# Fitting a nanobody to a YolD-like protein

The target, a YolD-like family protein from Bacillota, presents a chemically mixed site. Aromatic and aliphatic side chains lie among polar and acidic ones along a helix and its neighbouring loops. A binder must cover the oily patches without stranding polar groups away from water.

All structures and binding changes here come from computational prediction, not from experiment.

Target sequence: MKEEDRGMKKWAPYKSLIEQGAALNKLRYQKNKIEKPKISNERAEEINSILSFYDNETLAIKYFKDGYLYWIEGKLDKIDPLFKCLEINKHTIAFKDIIEVIKK

Starting nanobody: QVKLEESGGGSVQTGGSLRLTCAASGRTDEINTMGWFRQAPGKEREFVSGIVRSSGATGYADSVKGRFTISRDNAKNTVDLQMNSLKPEDTAIYYCAAILLPAARMIPENVDYWGQGTQVTVSS

Predicted structure:
Amino acid sequence: MKEEDRGMKKWAPYKSLIEQGAALNKLRYQKNKIEKPKISNERAEEINSILSFYDNETLAIKYFKDGYLYWIEGKLDKIDPLFKCLEINKHTIAFKDIIEVIKK
Amino acid sequence: QVKLEESGGGSVQTGGSLRLTCAASGRTDEINTMGWFRQAPGKEREFVSGIVRSSGATGYADSVKGRFTISRDNAKNTVDLQMNSLKPEDTAIYYCAAILLPAARMIPENVDYWGQGTQVTVSS
């Protein structure tokens, strides 16, 4: 969001080119988004069992965020079944966004 | 709305076996995970074993792996704990536990329903 109104005509072409570059970058980011992958019932049950019996092991978690997939690795700091989220390395990940969990 | 009743506790010698049974009644369709905790005198209640009712996935505390086996019968709403190669350090009150929420870690704070407990005593 621009903080300033356009107040100078001399700068309008330059400001417009900067805005076009930012718009193109935003379009690439939006264009590359994927839909959240569906996981099988078997995968969901495996994730459930890993969390239910978690015993402070290191996990690798694949999760979906805003159109992209990420991996994060570490021990869980918190599992919150009521709010359906977990904390790992200062990140909070909703259960619905978890795609895969691997014990290390 | 869920009631848990344990049976099968008792006294055995080191190396012996016992089988605990937990029968759930009431609104058992709401239970995600059942299992066992134990509490020795002067110690905190600790996880022993658990089983996810829908999938049959199991978990065990390291201290009992290879010696204890948990199983379920969803038709009877029971969970059994077969305890083999018992040691004096297994002496405790064993509590059946039921957890309603999926993915809730098997810790005492997450348990929704407890049984009254059954004493297991292992003599040397």

Numbering runs sequentially along each chain, without an antibody numbering scheme. Mutations are always in the binder, and target residues are marked as such. Each variant is built on and compared with the running best, initially the starting nanobody.

## 1. S54R and M106R

Do S54R and M106R weaken predicted binding?

Result: Yes, greatly. Beforehand, S54 in CDR2 has no stable contact, while M106 in CDR3 lies against target F53 and forms a backbone-to-backbone hydrogen bond with target S52. The variant cannot be placed reliably on the target. Burying a charge at 106 may be costly, but neither mutation is tested alone.

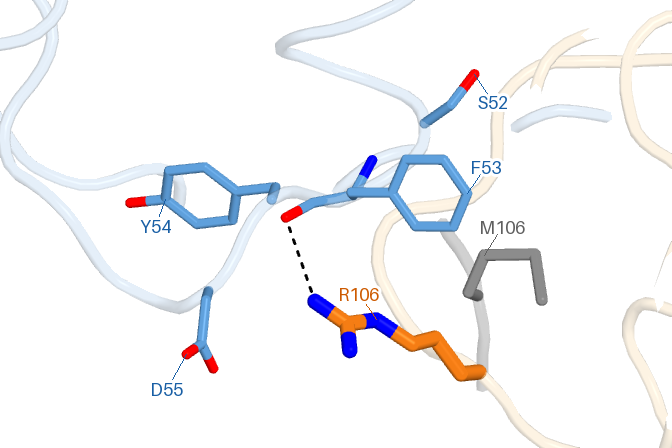
M106R beside target S52, F53, Y54 and D55, with the old side chain gray, the new one orange and the target's residues blue. The close-ups each come from a single predicted structure, whose polar contacts are dashed; the text goes by what most predictions agree on, which may be fewer bonds.

## 2. P102F

By your best estimate, does P102F strengthen, weaken or preserve binding?

Result: It strengthens binding, by this prediction, and joins the running best. The CDR3 proline only grazes target N48, P81 and F95, whereas phenylalanine rests against N48 and F95, probably covering more nonpolar surface. Elsewhere, binder N32 gains a hydrogen bond to target N48, binder S54 gains one to target E45, and binder V52 reaches target S49.

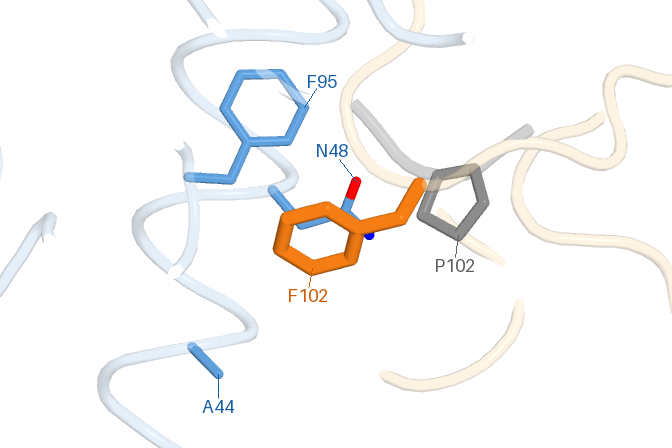
P102F with target A44, N48 and F95.

## 3. V52H

What does V52H do to binding?

Result: It impairs predicted binding. Valine in CDR2 touches target S49 and F53. Histidine keeps these, reaches target N48 and hydrogen-bonds to target S52, while binder R105 gains target I79. The added contacts do not explain the loss, though a polar ring may be costly to bury here.

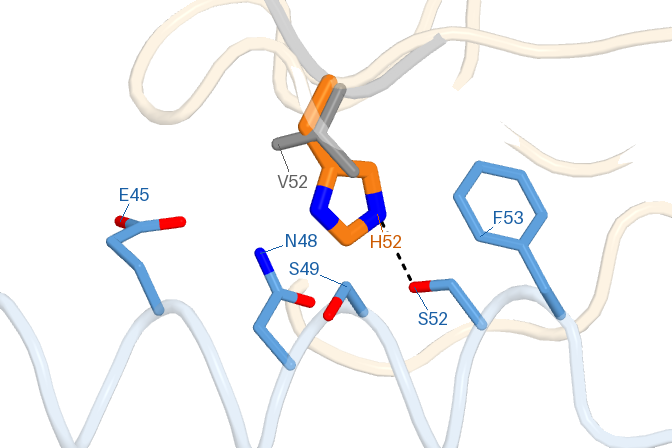
V52H among target N48, S49, S52 and F53.

## 4. V52I and D112N

Is the variant with V52I and D112N going to bind worse?

Result: No, it is predicted to bind better, and both mutations are kept. Isoleucine retains target S49 and F53 and extends to N48 while staying nonpolar. Position 112 in CDR3 loses a negative charge but has no lasting contact before or after. A snugger fit at 52 is plausible, although the credit cannot be divided.

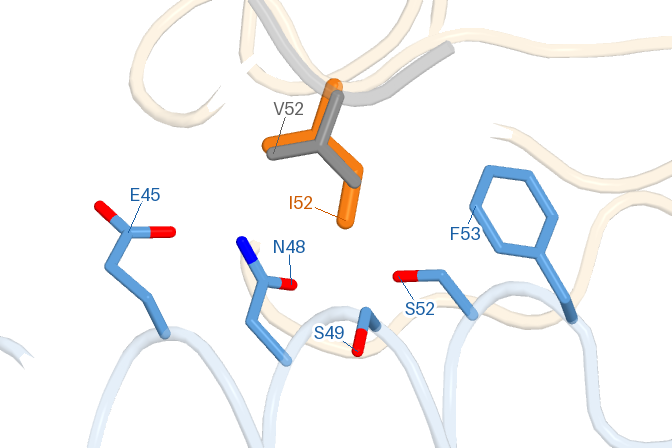
V52I among target N48, S49, S52 and F53.

## 5. L101P and R105F

Are L101P and R105F, both in CDR3, likely to strengthen binding?

Result: No, predicted binding is far weaker. Leucine covers target P81 and L82, but proline reaches only P81. Phenylalanine at 105 stays against target Y54 and adds I79, yet loses arginine's hydrogen bond to the Y54 backbone. Proline may also distort the loop.

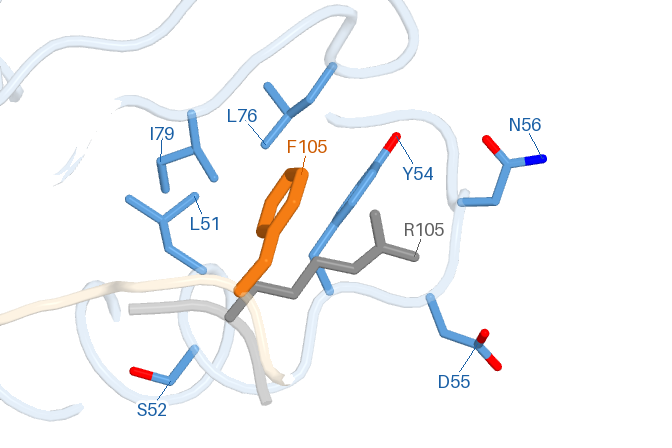
R105F near target Y54 and I79.

## 6. R105L

Is R105L affinity-enhancing, affinity-reducing or neutral?

Result: Neutral, as modelled, and it is not kept. Leucine still leans on target Y54 without the hydrogen bond. That bond therefore seems dispensable, which shifts suspicion in the previous variant toward the proline or the bulky ring.

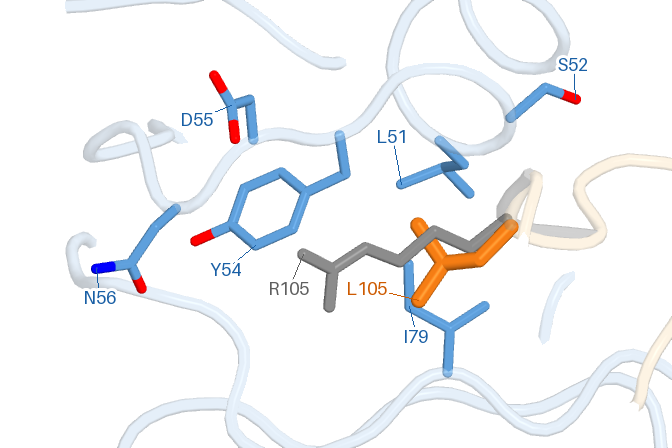
R105L near target Y54 and I79.

## 7. S55K and R105N

Do S55K and R105N weaken binding?

Result: Yes, in the prediction they do. Lysine at 55 in CDR2 touches target E45, as serine does. Asparagine at 105 loses both the hydrogen bond and the side-chain contact with target Y54, meeting I79 instead. Since leucine is tolerated, uncovering Y54 may be the cost.

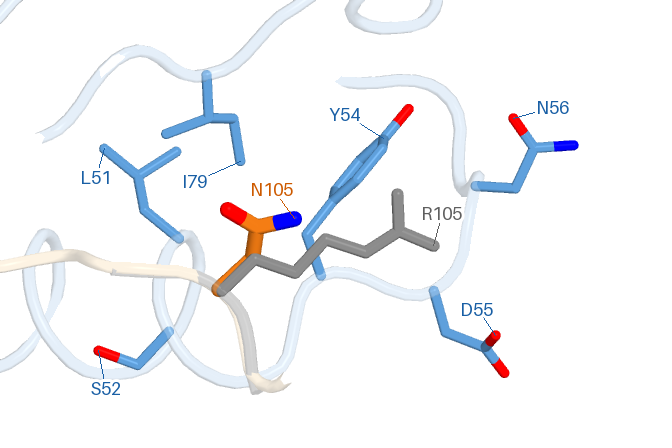
R105N near target Y54 and I79.

## 8. S54Y and G59N

Would you estimate that S54Y and G59N, both in CDR2, strengthen, weaken or preserve binding?

Result: They weaken it, by the computed estimate. Tyrosine replaces serine's hydrogen bond to target E45 with simple contact. Asparagine settles against target F53, which glycine only brushes, while binder T33 and F47 lose that ring. Disturbed packing there may outweigh binder R105 reaching target I79 and binder D62 escaping the like charge of target D55.

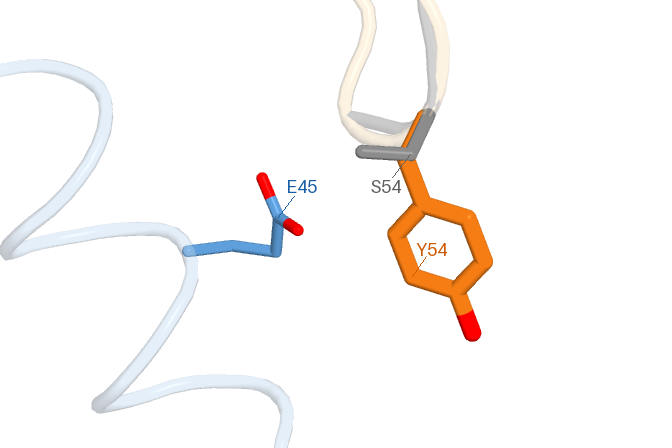
S54Y beside target E45.

## 9. F102Y and R105K

What do F102Y and R105K do to binding?

Result: They leave predicted binding essentially unchanged and are not kept. Tyrosine retains target N48 and F95, adds A44, and hydrogen-bonds to the backbone at A44 and N48. Lysine loses arginine's hydrogen bond and only skims target Y54 and its neighbours. A gain and a loss may cancel, or both may be small.

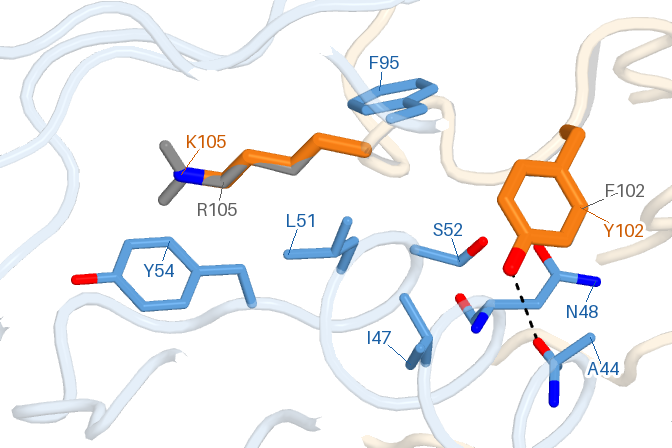
F102Y and R105K with target A44, N48, Y54 and F95.

## 10. N32R and A103G

Will the variant with N32R and A103G bind worse?

Result: No, better according to the prediction, so both mutations enter the running best. Arginine in CDR1 gives up asparagine's hydrogen bond to target N48. Glycine in CDR3 keeps its backbone bond to N48 but loses target L51 and F95. Binder R105 gains target I79, while binder T33 and L101 lose target F53 and L82, respectively. These contacts do not account for the improvement, though glycine may let the loop settle differently.

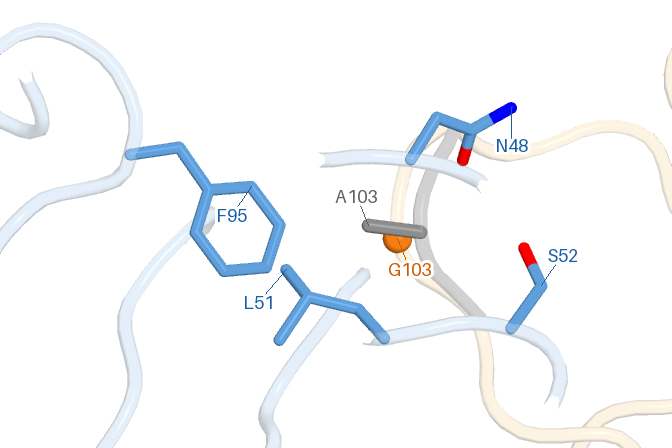
A103G with target N48, L51, S52 and F95.

## 11. S54K and M106Q

Are S54K and M106Q likely to strengthen binding?

Result: No, the predicted effect is neutral, and neither is kept. Lysine trades serine's hydrogen bond for a salt bridge with target E45. Glutamine preserves methionine's backbone pairing with target S52 and its contact with F53, adding a hydrogen bond to the S52 backbone. These polar links may merely repay the cost of shedding water.

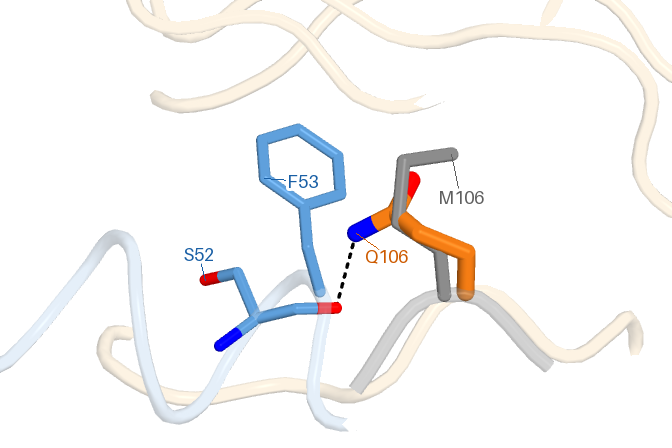
M106Q beside target S52 and F53.

## 12. F102Y and A104D

Is the variant with F102Y and A104D affinity-enhancing, affinity-reducing or neutral?

Result: Strongly affinity-reducing in the prediction. In the running best, F102 contacts target A44, I47, N48 and F95, and A104 in CDR3 sits against target P81. The variant yields no trustworthy bound structure. Tyrosine is tolerated in variant 9, albeit in a different background, so a carboxylate against the nonpolar proline is the likelier cause.

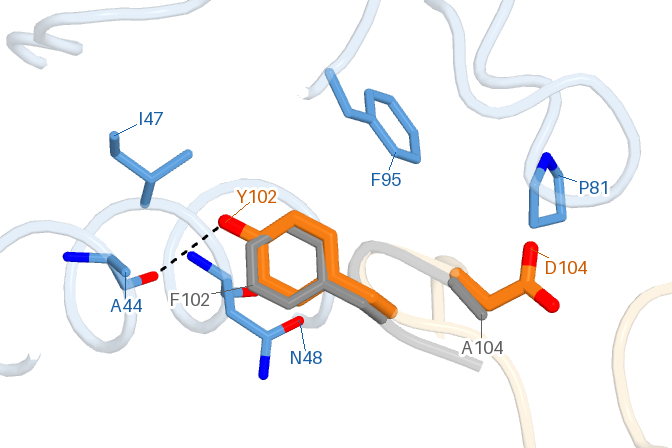
F102Y and A104D with target A44, I47, N48, P81 and F95.

## 13. S54K and S55K

Do S54K and S55K weaken binding?

Result: No, predicted binding looks unaffected, and the running best stands. Both lysines touch target E45 without a salt bridge, and the hydrogen bond from binder S54 disappears. Extra positive charge seems to buy little here. Tolerance of S55K also points toward R105N as the liability in variant 7.

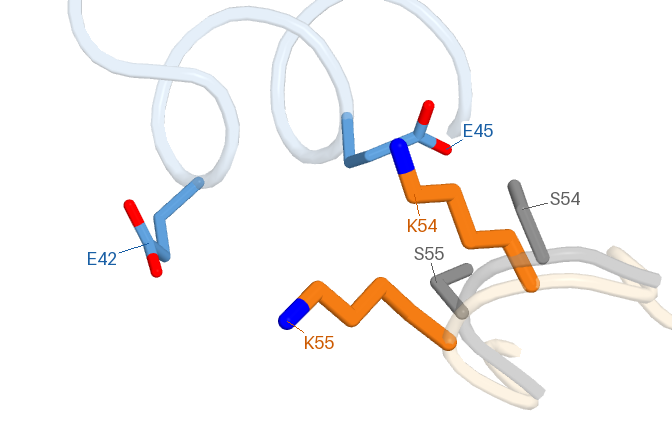
S54K and S55K near target E42 and E45.

## 14. S55H and M106V

What is your best estimate for S55H and M106V: stronger, weaker or preserved binding?

Result: Preserved, by this prediction, and neither is adopted. Histidine touches target E45 as serine does. Valine keeps the backbone bond to target S52 and nestles against S52 and F53. Position 106 apparently accepts varied uncharged side chains that maintain these contacts.

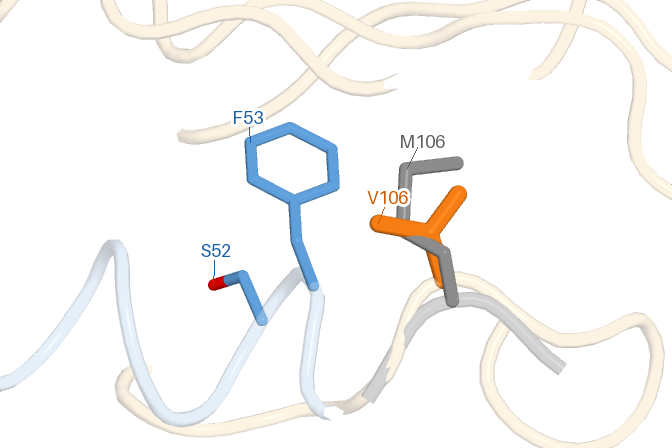
M106V beside target S52 and F53.

## 15. I51L and F102Q

What do I51L and F102Q do to binding?

Result: They impair predicted binding. Either residue at 51 in CDR2 makes only glancing contact with target F53. Glutamine at 102 keeps target N48 but loses A44, I47 and F95, so leaving that nonpolar patch uncovered is the probable cause.

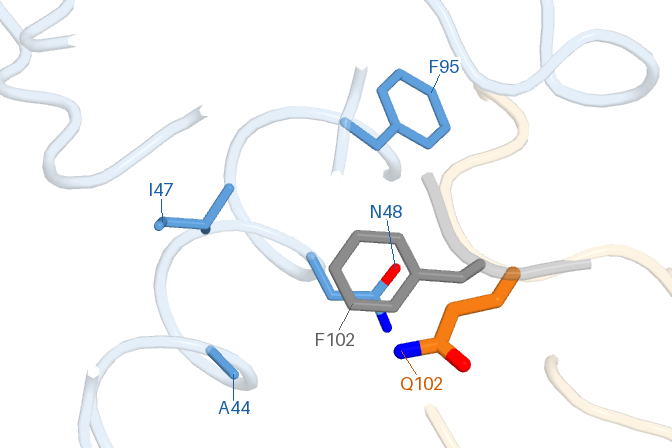
F102Q with target A44, I47, N48 and F95.

## 16. G50S

Is the G50S variant going to bind worse?

Result: Yes, it is predicted to. Like glycine, serine at this CDR2 position scarcely meets target F53, but its surroundings shift. Binder F47, I52 and S55 lose target F53, N48 and E45, respectively, while binder A57 gains target F53 and binder R105 gains target S52. Even a small side chain may disturb the fit here.

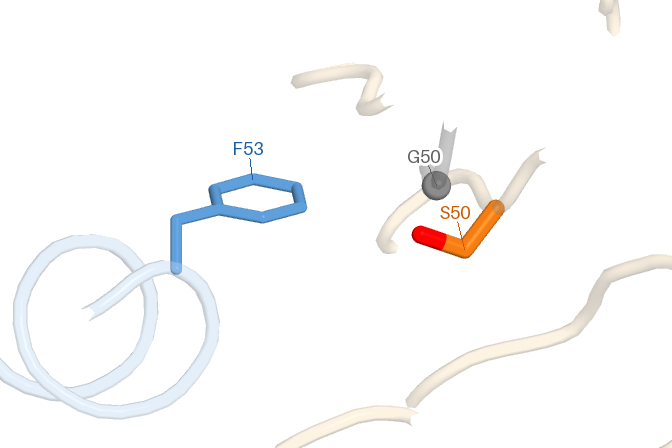
G50S near target F53.

## What this target wants

The overall best is variant 10, carrying N32R, V52I, P102F, A103G and D112N. It is predicted to bind far better than the starting nanobody, with a confidently modelled interface.

Final sequence: QVKLEESGGGSVQTGGSLRLTCAASGRTDEIRTMGWFRQAPGKEREFVSGIIRSSGATGYADSVKGRFTISRDNAKNTVDLQMNSLKPEDTAIYYCAAILLFGARMIPENVNYWGQGTQVTVSS

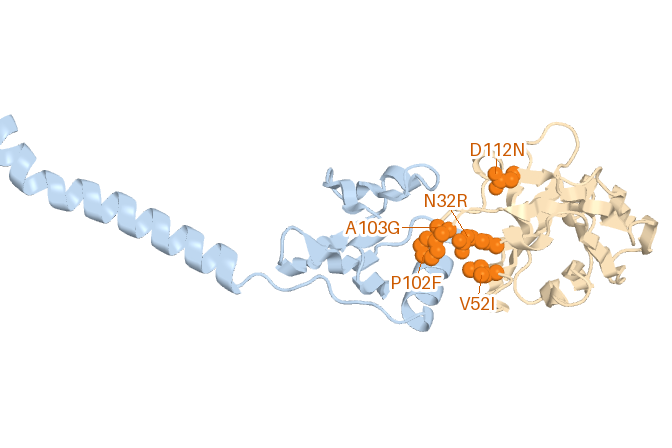
The final complex, with the target pale blue, the binder pale orange and the side chains that differ from the start as orange spheres.

The predictions favor an aromatic residue at binder 102, covering target A44, I47, N48 and F95. They also favor enclosing target F53 with binder F47, an aliphatic residue at 52 and an uncharged one at 106, while leaving glycine at 50. Backbone hydrogen bonds from binder 103 and 106 hold CDR3 to target N48 and S52.

Binder L101 and A104 supply nonpolar contact with target P81, and 105 appears to suit a long or aliphatic side chain, such as arginine or leucine, near target Y54. Binder 54 and 55, facing target E45, accept several polar residues with no predicted advantage over serine.

The predictions argue against H52 and S50 in the binder. Binder P101, Q102, D104, N105, F105, R106, R54, Y54 and N59 are also suspect, although each appears only alongside another mutation. Overall, the modelled interface favors close nonpolar fit over additional hydrogen bonds or charges.